The starting design is a nanobody modelled against a carrier domain-containing protein from Robiginitomaculum sp., possibly just one domain of it.

Target: MNENAQKTDPLLADPVYQEIVMQIRPHAAKDVTITPQSVILSDLGMDSLAIMDFIFDLEDALDISIPMERIAEVQTLADLVTAVRKLQQEA

Starting design: QVQLVESGGGLVQPRGSLRLSCAASGFTNGILQMSWYRQAPGKEREMVSTIISVNGRTNYSDSVKGRFTISRDNAKNTVYLHMNSLKPEDTAVYYCNAILLGGQPWGQGTQVTVSS

Here is the predicted structure of the unmutated complex.
């Protein structure tokens, strides 16, 4: 038996990553696999409305504000973790 | 991928008006915000106006408030900048910009010249 479950990415245990996955799941396509390497714009079946709703939900859940300039630097969920951690440290 | 093409620039007298257009093509469904910037000779590029795609909320720099209006035609994927009461200090290359996750594409720019 086994698996081609090849990733034990340390981010899987990261609390910020876990919150991101929890908040993005209702907006993402039901059948899509979500990983730290998922490209938010293209891999998760989300249009701009769903993406903005996810961002608003995440900001509320984490009590942060994410500037649009920071959004432009984010491609993957891993990138988003980095951006969130920086914002939390600045608060 | 998103491509942006500006048009509508030109030479205009002080107190005149122009309308700039920025046509977006490609993966426009992912655009979160569109903006106009400008750059005068010897100066840094500066924000002029922004519009958020999902709710239409706008923002303006202090130097253009009350004179410029940004608007969007969702059916044409086009953003406009209506410029009124133009001054020589508005002379610049005007650039369209979009923000997507992982990207911030720019247009080629359109020249606006307000005669002194």
């Amino acid at each position: 038996m086994n698996e081609n479950a090849q990733k034990t990415d340390p981010l899987l245990a990261d609390p910020v990553y876990q919150e991101i996955v929890m908040q993005i799941r209702p907006h993402a396509a039901k059948d899509v696999t979500i990983t730290p390497q998922s490209v938010i714009l293209s891999d998760l079946g989300m249009d701009s409305l769903a993406i903005m709703d996810f961002i608003f939900d995440l900001e509320d859940a984490l009590d942060i504000s994410i500037p649009m300039e920071r959004i432009a630097e984010v491609q993957t969920l891993a990138d988003l973790v980095t951006a969130v951690r920086k914002l939390q440290q600045e608060a | 991928q998103v491509q942006l093409v500006e048009s509508g620039g030109g030479l205009v007298q002080p107190r005149g008006s122009l309308r700039l257009s920025c046509a977006a093509s490609g993966f426009t469904n992912g655009i979160l915000q569109m903006s106009w910037y400008r750059q005068a000779p010897g100066k840094e590029r500066e924000m002029v106006s922004t519009i958020i795609s999902v709710n239409g909320r706008t923002n303006y720099s202090d130097s253009v408030k009350g004179r410029f209006t940004i608007s969007r035609d969702n059916a044409k994927n086009t953003v406009y900048l209506h410029m009124n009461s133009l001054k020589p200090e508005d002379t610049a290359v005007y650039y369209c910009n979009a923000i997507l996750l992982g990207g911030q594409p720019w247009g080629q720019g359109t020249q606006v010249t307000v005669s002194s």

Numbering is sequential along each chain, not an antibody scheme. The binder sits on a largely hydrophobic patch of helices and loops. Its L32 (CDR1) and V54 (CDR2) cover the area around target M52, while CDR3 sets L101 among nonpolar side chains and hydrogen-bonds to target backbone through G102 and G103.

All structures and effects on binding are computed, not measured. Each round mutates the current lead, initially the starting design.

## Round 1

Problem: V54 touches target S48, L49 and M52; L101 meets target I40, I51, I71 and V74. With V54Q and L101W, does the binder hold on any differently?

Solution: Yes, its predicted hold is far weaker, and no reliable pose emerges. Glutamine brings polarity to a greasy surface, and tryptophan may be too large.

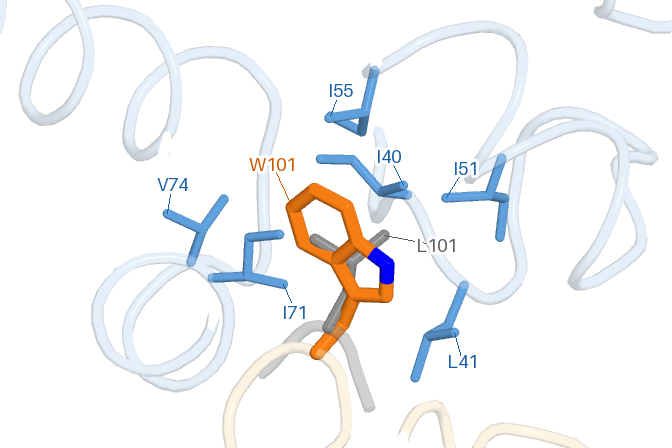
L101W near target I40, I51 and I71, with the old side chain gray, the new orange and target residues blue. Dashes in these pictures mark polar contacts in a single prediction; the text follows the consensus of the predictions, so the two can differ.

## Round 2

Problem: In CDR1, G30 grazes target L41 and L32 contacts target S48, I51 and M52, near V54. Would G30Q, L32N and V54Y strengthen binding?

Solution: No, predicted binding weakens sharply, with placement uncertain. Asparagine may cover this nonpolar surface poorly, and tyrosine may crowd it.

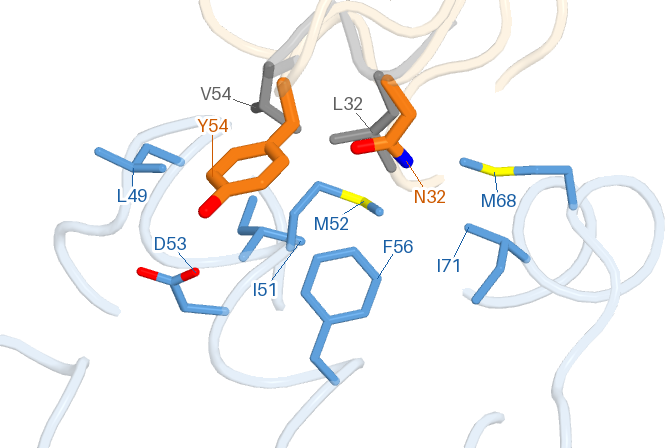
L32N and V54Y overlaid on the earlier pose, near target L49, I51 and M52.

## Round 3

Problem: Q33 rests on target M68, V54 reaches target M52, and G102 hydrogen-bonds to the backbone of target A72 and V74. Would Q33I, V54M and G102S be an upgrade?

Solution: No, a large predicted downgrade, without a dependable pose. Added hydrophobicity seems insufficient, and the CDR3 backbone may need glycine's freedom.

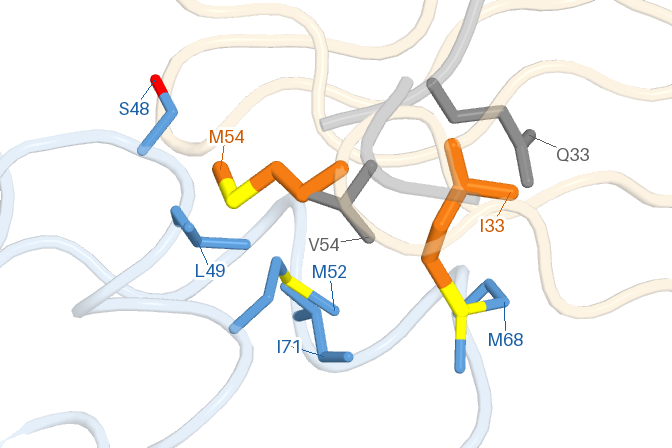
V54M and Q33I near target L49, M52 and M68.

## Round 4

Problem: G30 brushes target L41, and G103 makes a backbone hydrogen bond with target A72. Which direction does binding move with G30Q and G103V?

Solution: Downward, by prediction, and the pose is unresolved. Losing either glycine could alter a loop's shape.

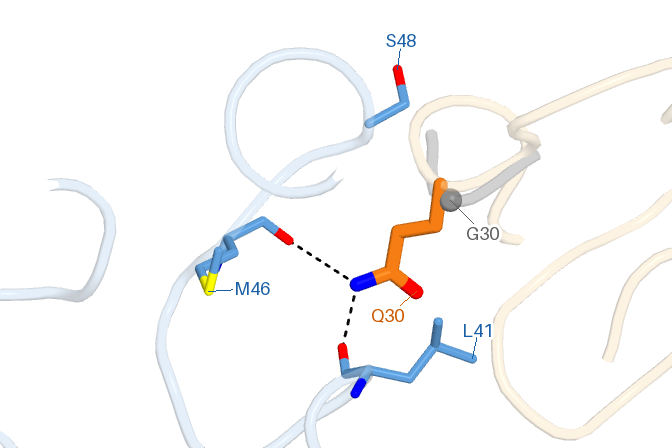
G30Q near target L41, M46 and S48.

## Round 5

Problem: F27 leans on target L41, V54 on target L49 and M52, and L101 on the cluster around target I51. Are F27L, V54R and L101I a good idea for binding?

Solution: A bad idea: predicted binding drops, leaving no trustworthy pose. Arginine puts charge against nonpolar residues, and isoleucine's early branch may fit the cluster poorly.

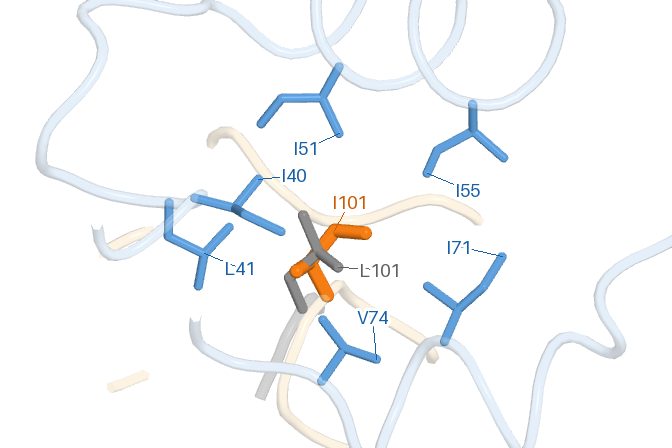
L101I among target I40, I51, I71 and V74.

## Round 6

Problem: In CDR3, I99 contacts target M68 and A72, while G102 pairs with target backbone. Do I99L and G102R change the binder's hold?

Solution: Yes, it is predicted to lose much of its hold, with no settled placement. Arginine may not fit where the backbones approach so closely.

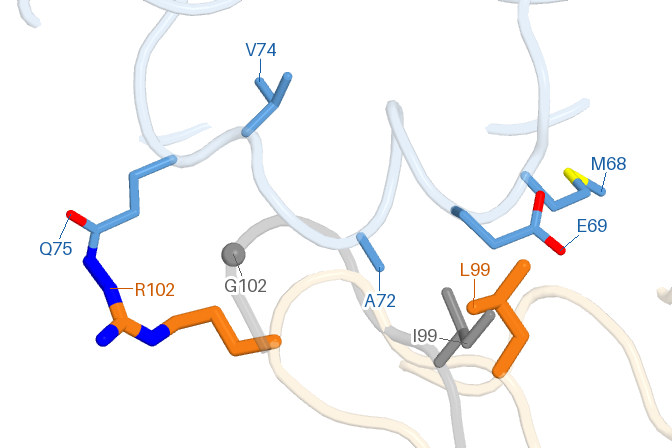
G102R and I99L near target M68, A72 and V74.

## Round 7

Problem: Beside I99 and its contact with target M68, L100 only skims target L41, I71 and A72. Would I99L and L100I make binding stronger?

Solution: No, predicted binding is far weaker and the pose uncertain. Composition is unchanged, so the placement of side-chain branches probably matters here.

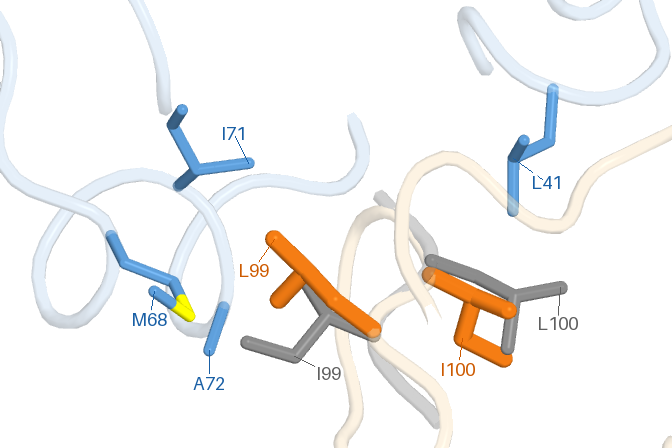
I99L and L100I near target L41, M68 and A72.

## Round 8

Problem: L101 sits among target I40, I51, I71 and V74, and G103 bonds to the backbone of target A72. Suppose we swap in L101F and G103T: is that an upgrade?

Solution: Yes, a large predicted upgrade, and this becomes the current lead. F101 keeps leucine's partners and also reaches target I55, while T103 preserves the backbone bond. Binder G102 gains a backbone bond to target I71 and L32 reaches target M68, though I99 leaves target A72. The ring plausibly fills the pocket better, but the mutations share the credit.

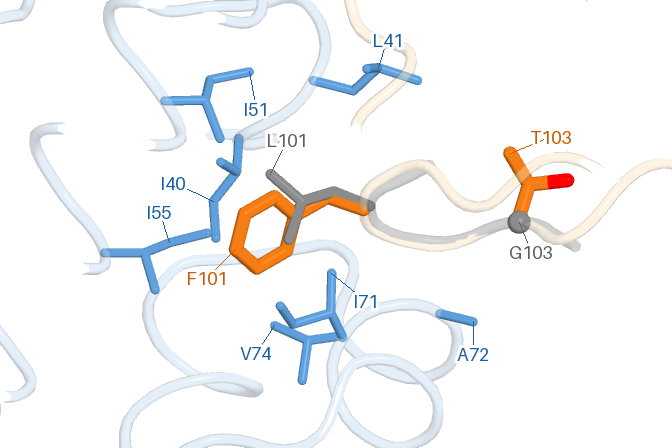
L101F and G103T near target I51, I55, I71 and A72.

## Round 9

Problem: Q33 touches target M68, and V54 covers target S48, L49 and M52. Which way does binding move with Q33L and V54G?

Solution: Steeply downward in the prediction. L33 still meets target M68, but G54 makes no lasting contact. Binder L32 loses target M68, while I99 gains target I71. Removing valine's cover is a likely cost.

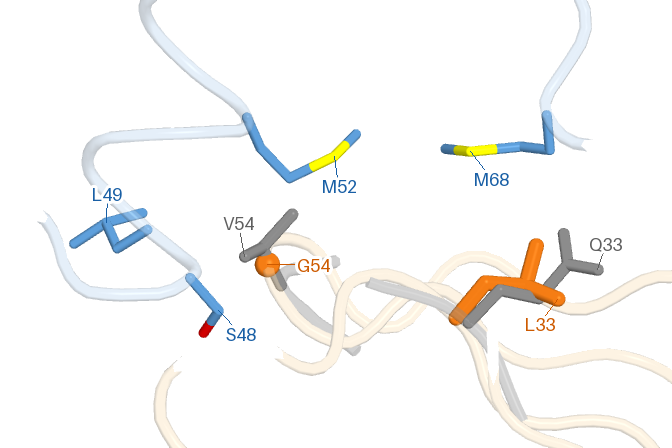
V54G and Q33L near target L49, M52 and M68.

## Round 10

Problem: L100 now rests against target L41, and V54 still covers target L49 and M52. Good idea or bad for binding: V54G with L100M?

Solution: Bad; predicted affinity falls. M100 keeps target L41 and binder I99 gains target I71, but G54 again loses valine's contacts, strengthening the suspicion that they matter.

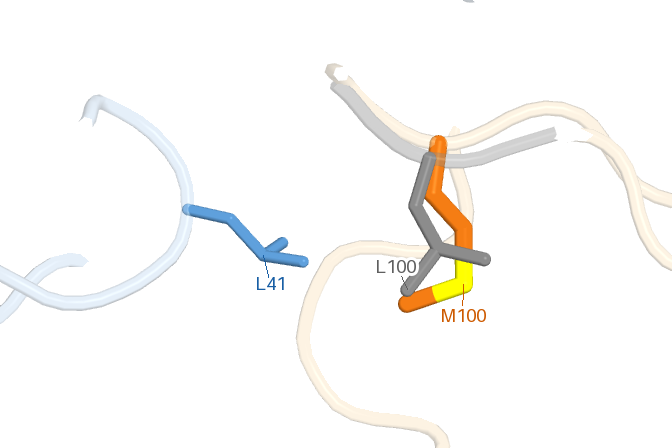
L100M beside target L41.

## Round 11

Problem: L32 spans target S48, I51, M52 and M68, L100 touches target L41, and F101 fills the pocket by target I55. With L32I, L100F and F101I, does the hold change?

Solution: Yes, the modelled hold loosens greatly, and no credible pose remains. All are hydrophobic swaps, suggesting that shape matters; isoleucine lacks the ring's reach.

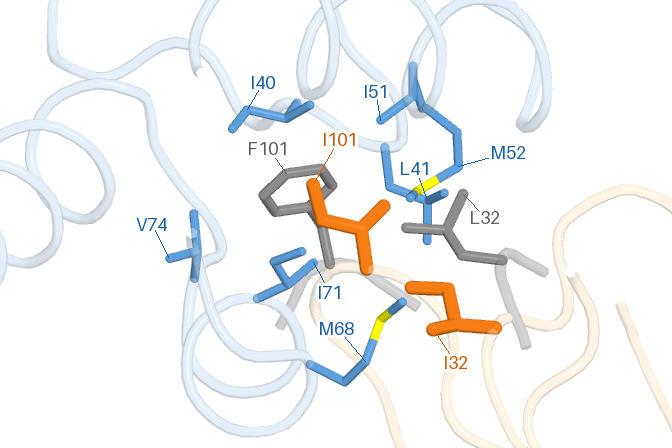
F101I and L32I near target I40, I51 and M52.

## Round 12

Problem: Binder S53 has no lasting target contact, F101 reaches target I55, and T103 bonds to target A72. Would S53T, F101L and T103G strengthen binding?

Solution: No, predicted binding weakens greatly. T53 stays clear and G103 keeps the backbone bond. L101 picks up target L41 but loses I55, and the round 8 changes at binder L32, I99 and G102 reverse. Undoing that round's mutations probably explains the drop.

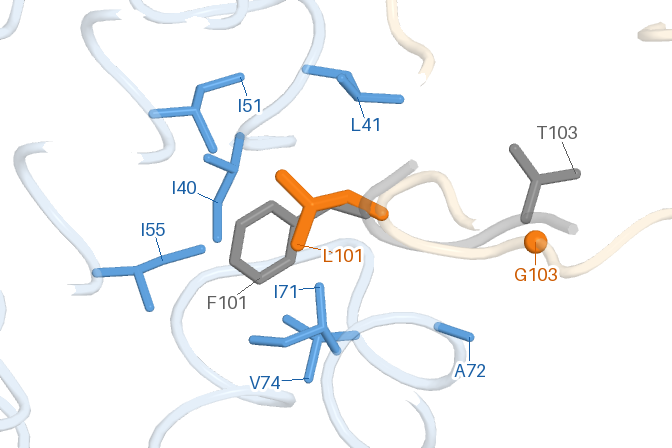
F101L and T103G near target I51, I55 and A72.

## Round 13

Problem: G30 lightly touches target L41 and S48, while T103 pairs with the backbone of target A72. Would G30M and T103I be an upgrade?

Solution: No, a large predicted downgrade, and the binder shifts. M30 meets target S48 and M52, but I103 loses target A72. Binder I52, V54 and I99 gain target M68, F56 and E69 respectively; F27 loses target L41, L32 leaves target S48, and N29 loses its bond to that serine's backbone. The new packing apparently cannot replace the lost anchors.

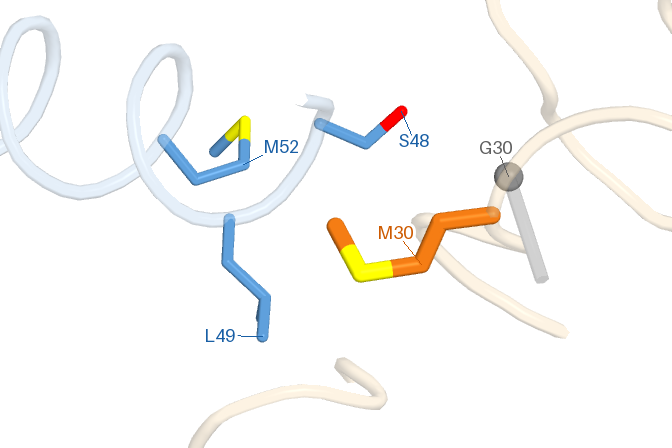
G30M near target S48, L49 and M52, with the old binder overlaid on the variant's pose.

## Round 14

Problem: F101 occupies the pocket by target I55, T103 bonds to target A72, and Q104 grazes that alanine. Where does binding go with F101L, T103G and Q104Y?

Solution: Far downward by prediction, with no convincing pose. Round 8 is again undone, which obscures the tyrosine's own effect.

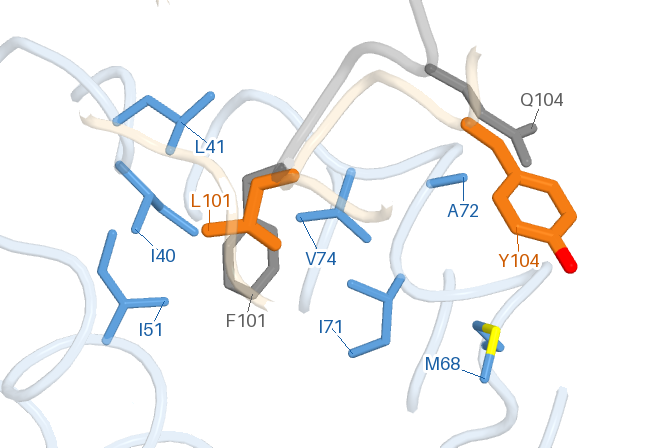
F101L and Q104Y near target I51, I71 and A72.

## Round 15

Problem: G30 skims target L41 and S48, F101 has nonpolar partners, and G102 bonds to the backbone of target I71, A72 and V74. Are G30V, F101Y and G102V a good idea?

Solution: No, predicted binding plunges and placement is doubtful. Tyrosine may bury an unpaired hydroxyl, and valines could strain both loops.

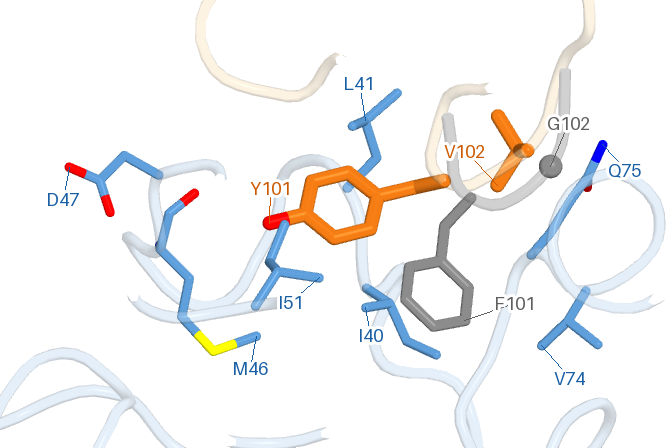
F101Y and G102V overlaid on the earlier pose, near target I40, I51 and V74.

## Round 16

Problem: N29 touches target D47 and hydrogen-bonds through its backbone to target S48, which G30 brushes; G102 pairs with target backbone. Do N29Y, G30N and G102D alter the hold?

Solution: Yes, the predicted hold is much weaker, with no secure pose. The changes may disturb the backbone bonds of both loops.

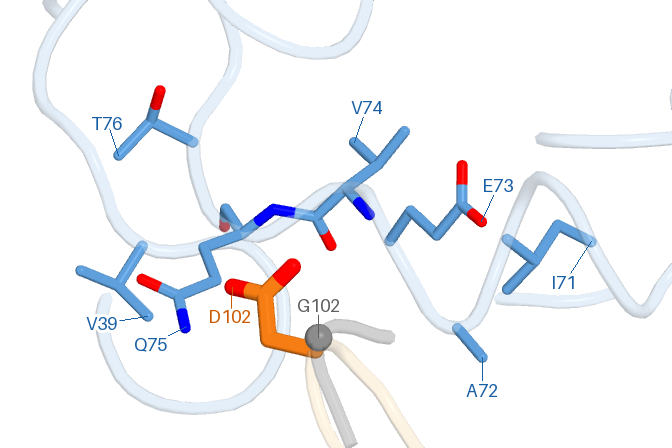
G102D overlaid on the earlier pose, near target A72, E73 and V74.

## Round 17

Problem: L32 lies against target I51 and M52, L100 against target L41, and F101 reaches target I55. Would L32V, L100V and F101L make binding stronger?

Solution: No, it is expected to weaken greatly, and the pose is unclear. Each side chain shrinks, probably leaving gaps.

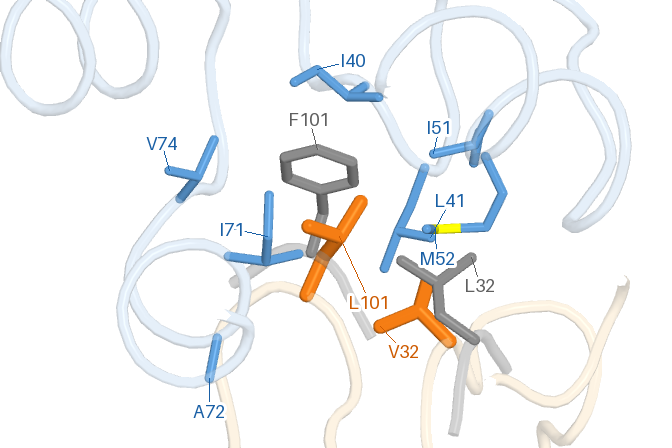
F101L and L32V near target I40, I51 and M52.

## Round 18

Problem: L32 covers target I51, M52 and M68, while G102 bonds to backbone around target A72. Would L32Q and G102P be an upgrade?

Solution: No, a large predicted downgrade, lacking a reliable pose. Proline has no backbone NH to donate, and glutamine likely suits the greasy surface poorly.

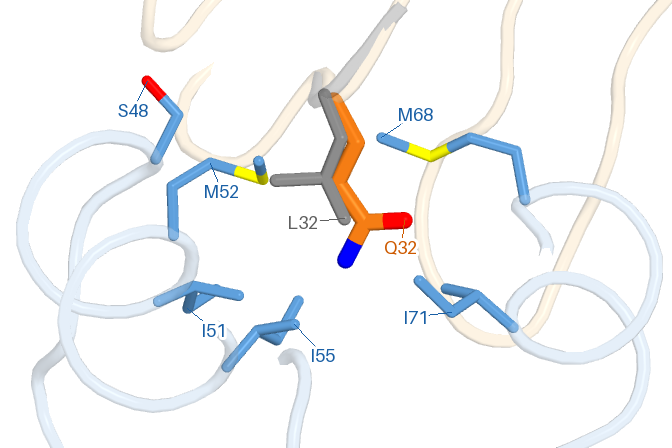
L32Q overlaid on the earlier pose, near target I51, M52 and M68.

## Round 19

Problem: F27 touches target L41, Q33 touches target M68, and R57 in CDR2 has no persistent contact. Which direction does binding move with F27Y, Q33Y and R57Y?

Solution: Upward, by prediction, and this becomes the current lead. Y33 keeps target M68, while neither Y27 nor Y57 steadily touches the target. Binder T50 gains target M68 as L32 loses it, and I99 gains target I71 and A72. An aromatic ring often suits methionine, but no variant isolates Y33's contribution.

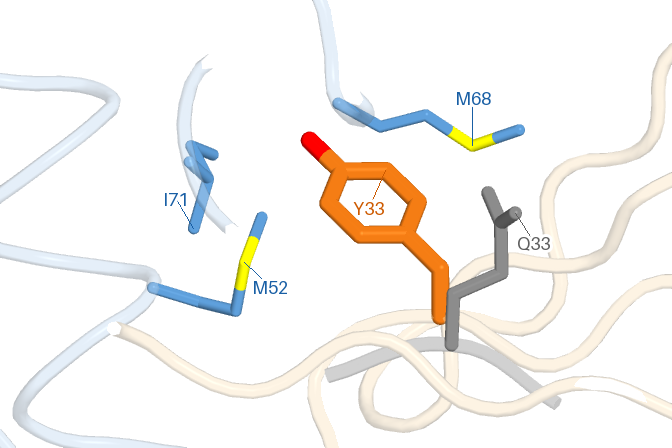
Q33Y near target M52, M68 and I71.

## What this target wants

The best design is the round 19 variant, carrying F27Y, Q33Y, R57Y, L101F and G103T. Its modelled interface is confident, and its predicted binding is far better than the start's.

Final design: QVQLVESGGGLVQPRGSLRLSCAASGYTNGILYMSWYRQAPGKEREMVSTIISVNGYTNYSDSVKGRFTISRDNAKNTVYLHMNSLKPEDTAVYYCNAILFGTQPWGQGTQVTVSS

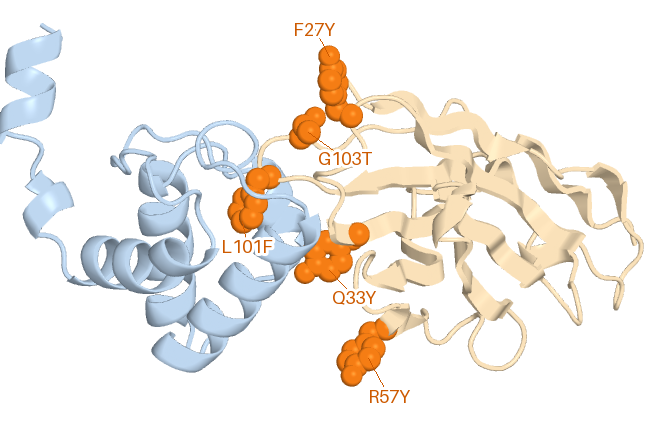
The final complex, target pale blue and binder pale orange, with side chains that differ from the start as orange spheres.

The predictions favor closely fitted hydrophobic side chains alongside backbone hydrogen bonds, though every round changes several residues, so individual preferences are inferences.

They favor binder F101 in the pocket of target I40, I51, I55, I71 and V74, with L32 and V54 covering the helix around target M52. Binder Y33, T50 and I99 gather around target M68, and L100 rests on target L41. Binder G102 and T103 pair with the backbone of target I71, A72 and V74, while N29 anchors CDR1 at target S48.

They argue against replacing binder G30 or G102, putting polar residues at 32, and stripping, enlarging or charging the side chain at 54. At 101, aliphatic residues and other aromatics appear only in designs predicted to bind less well than the final one. Even conservative swaps at 32, 99 and 100 deserve caution, because this surface seems to want shape as well as hydrophobicity.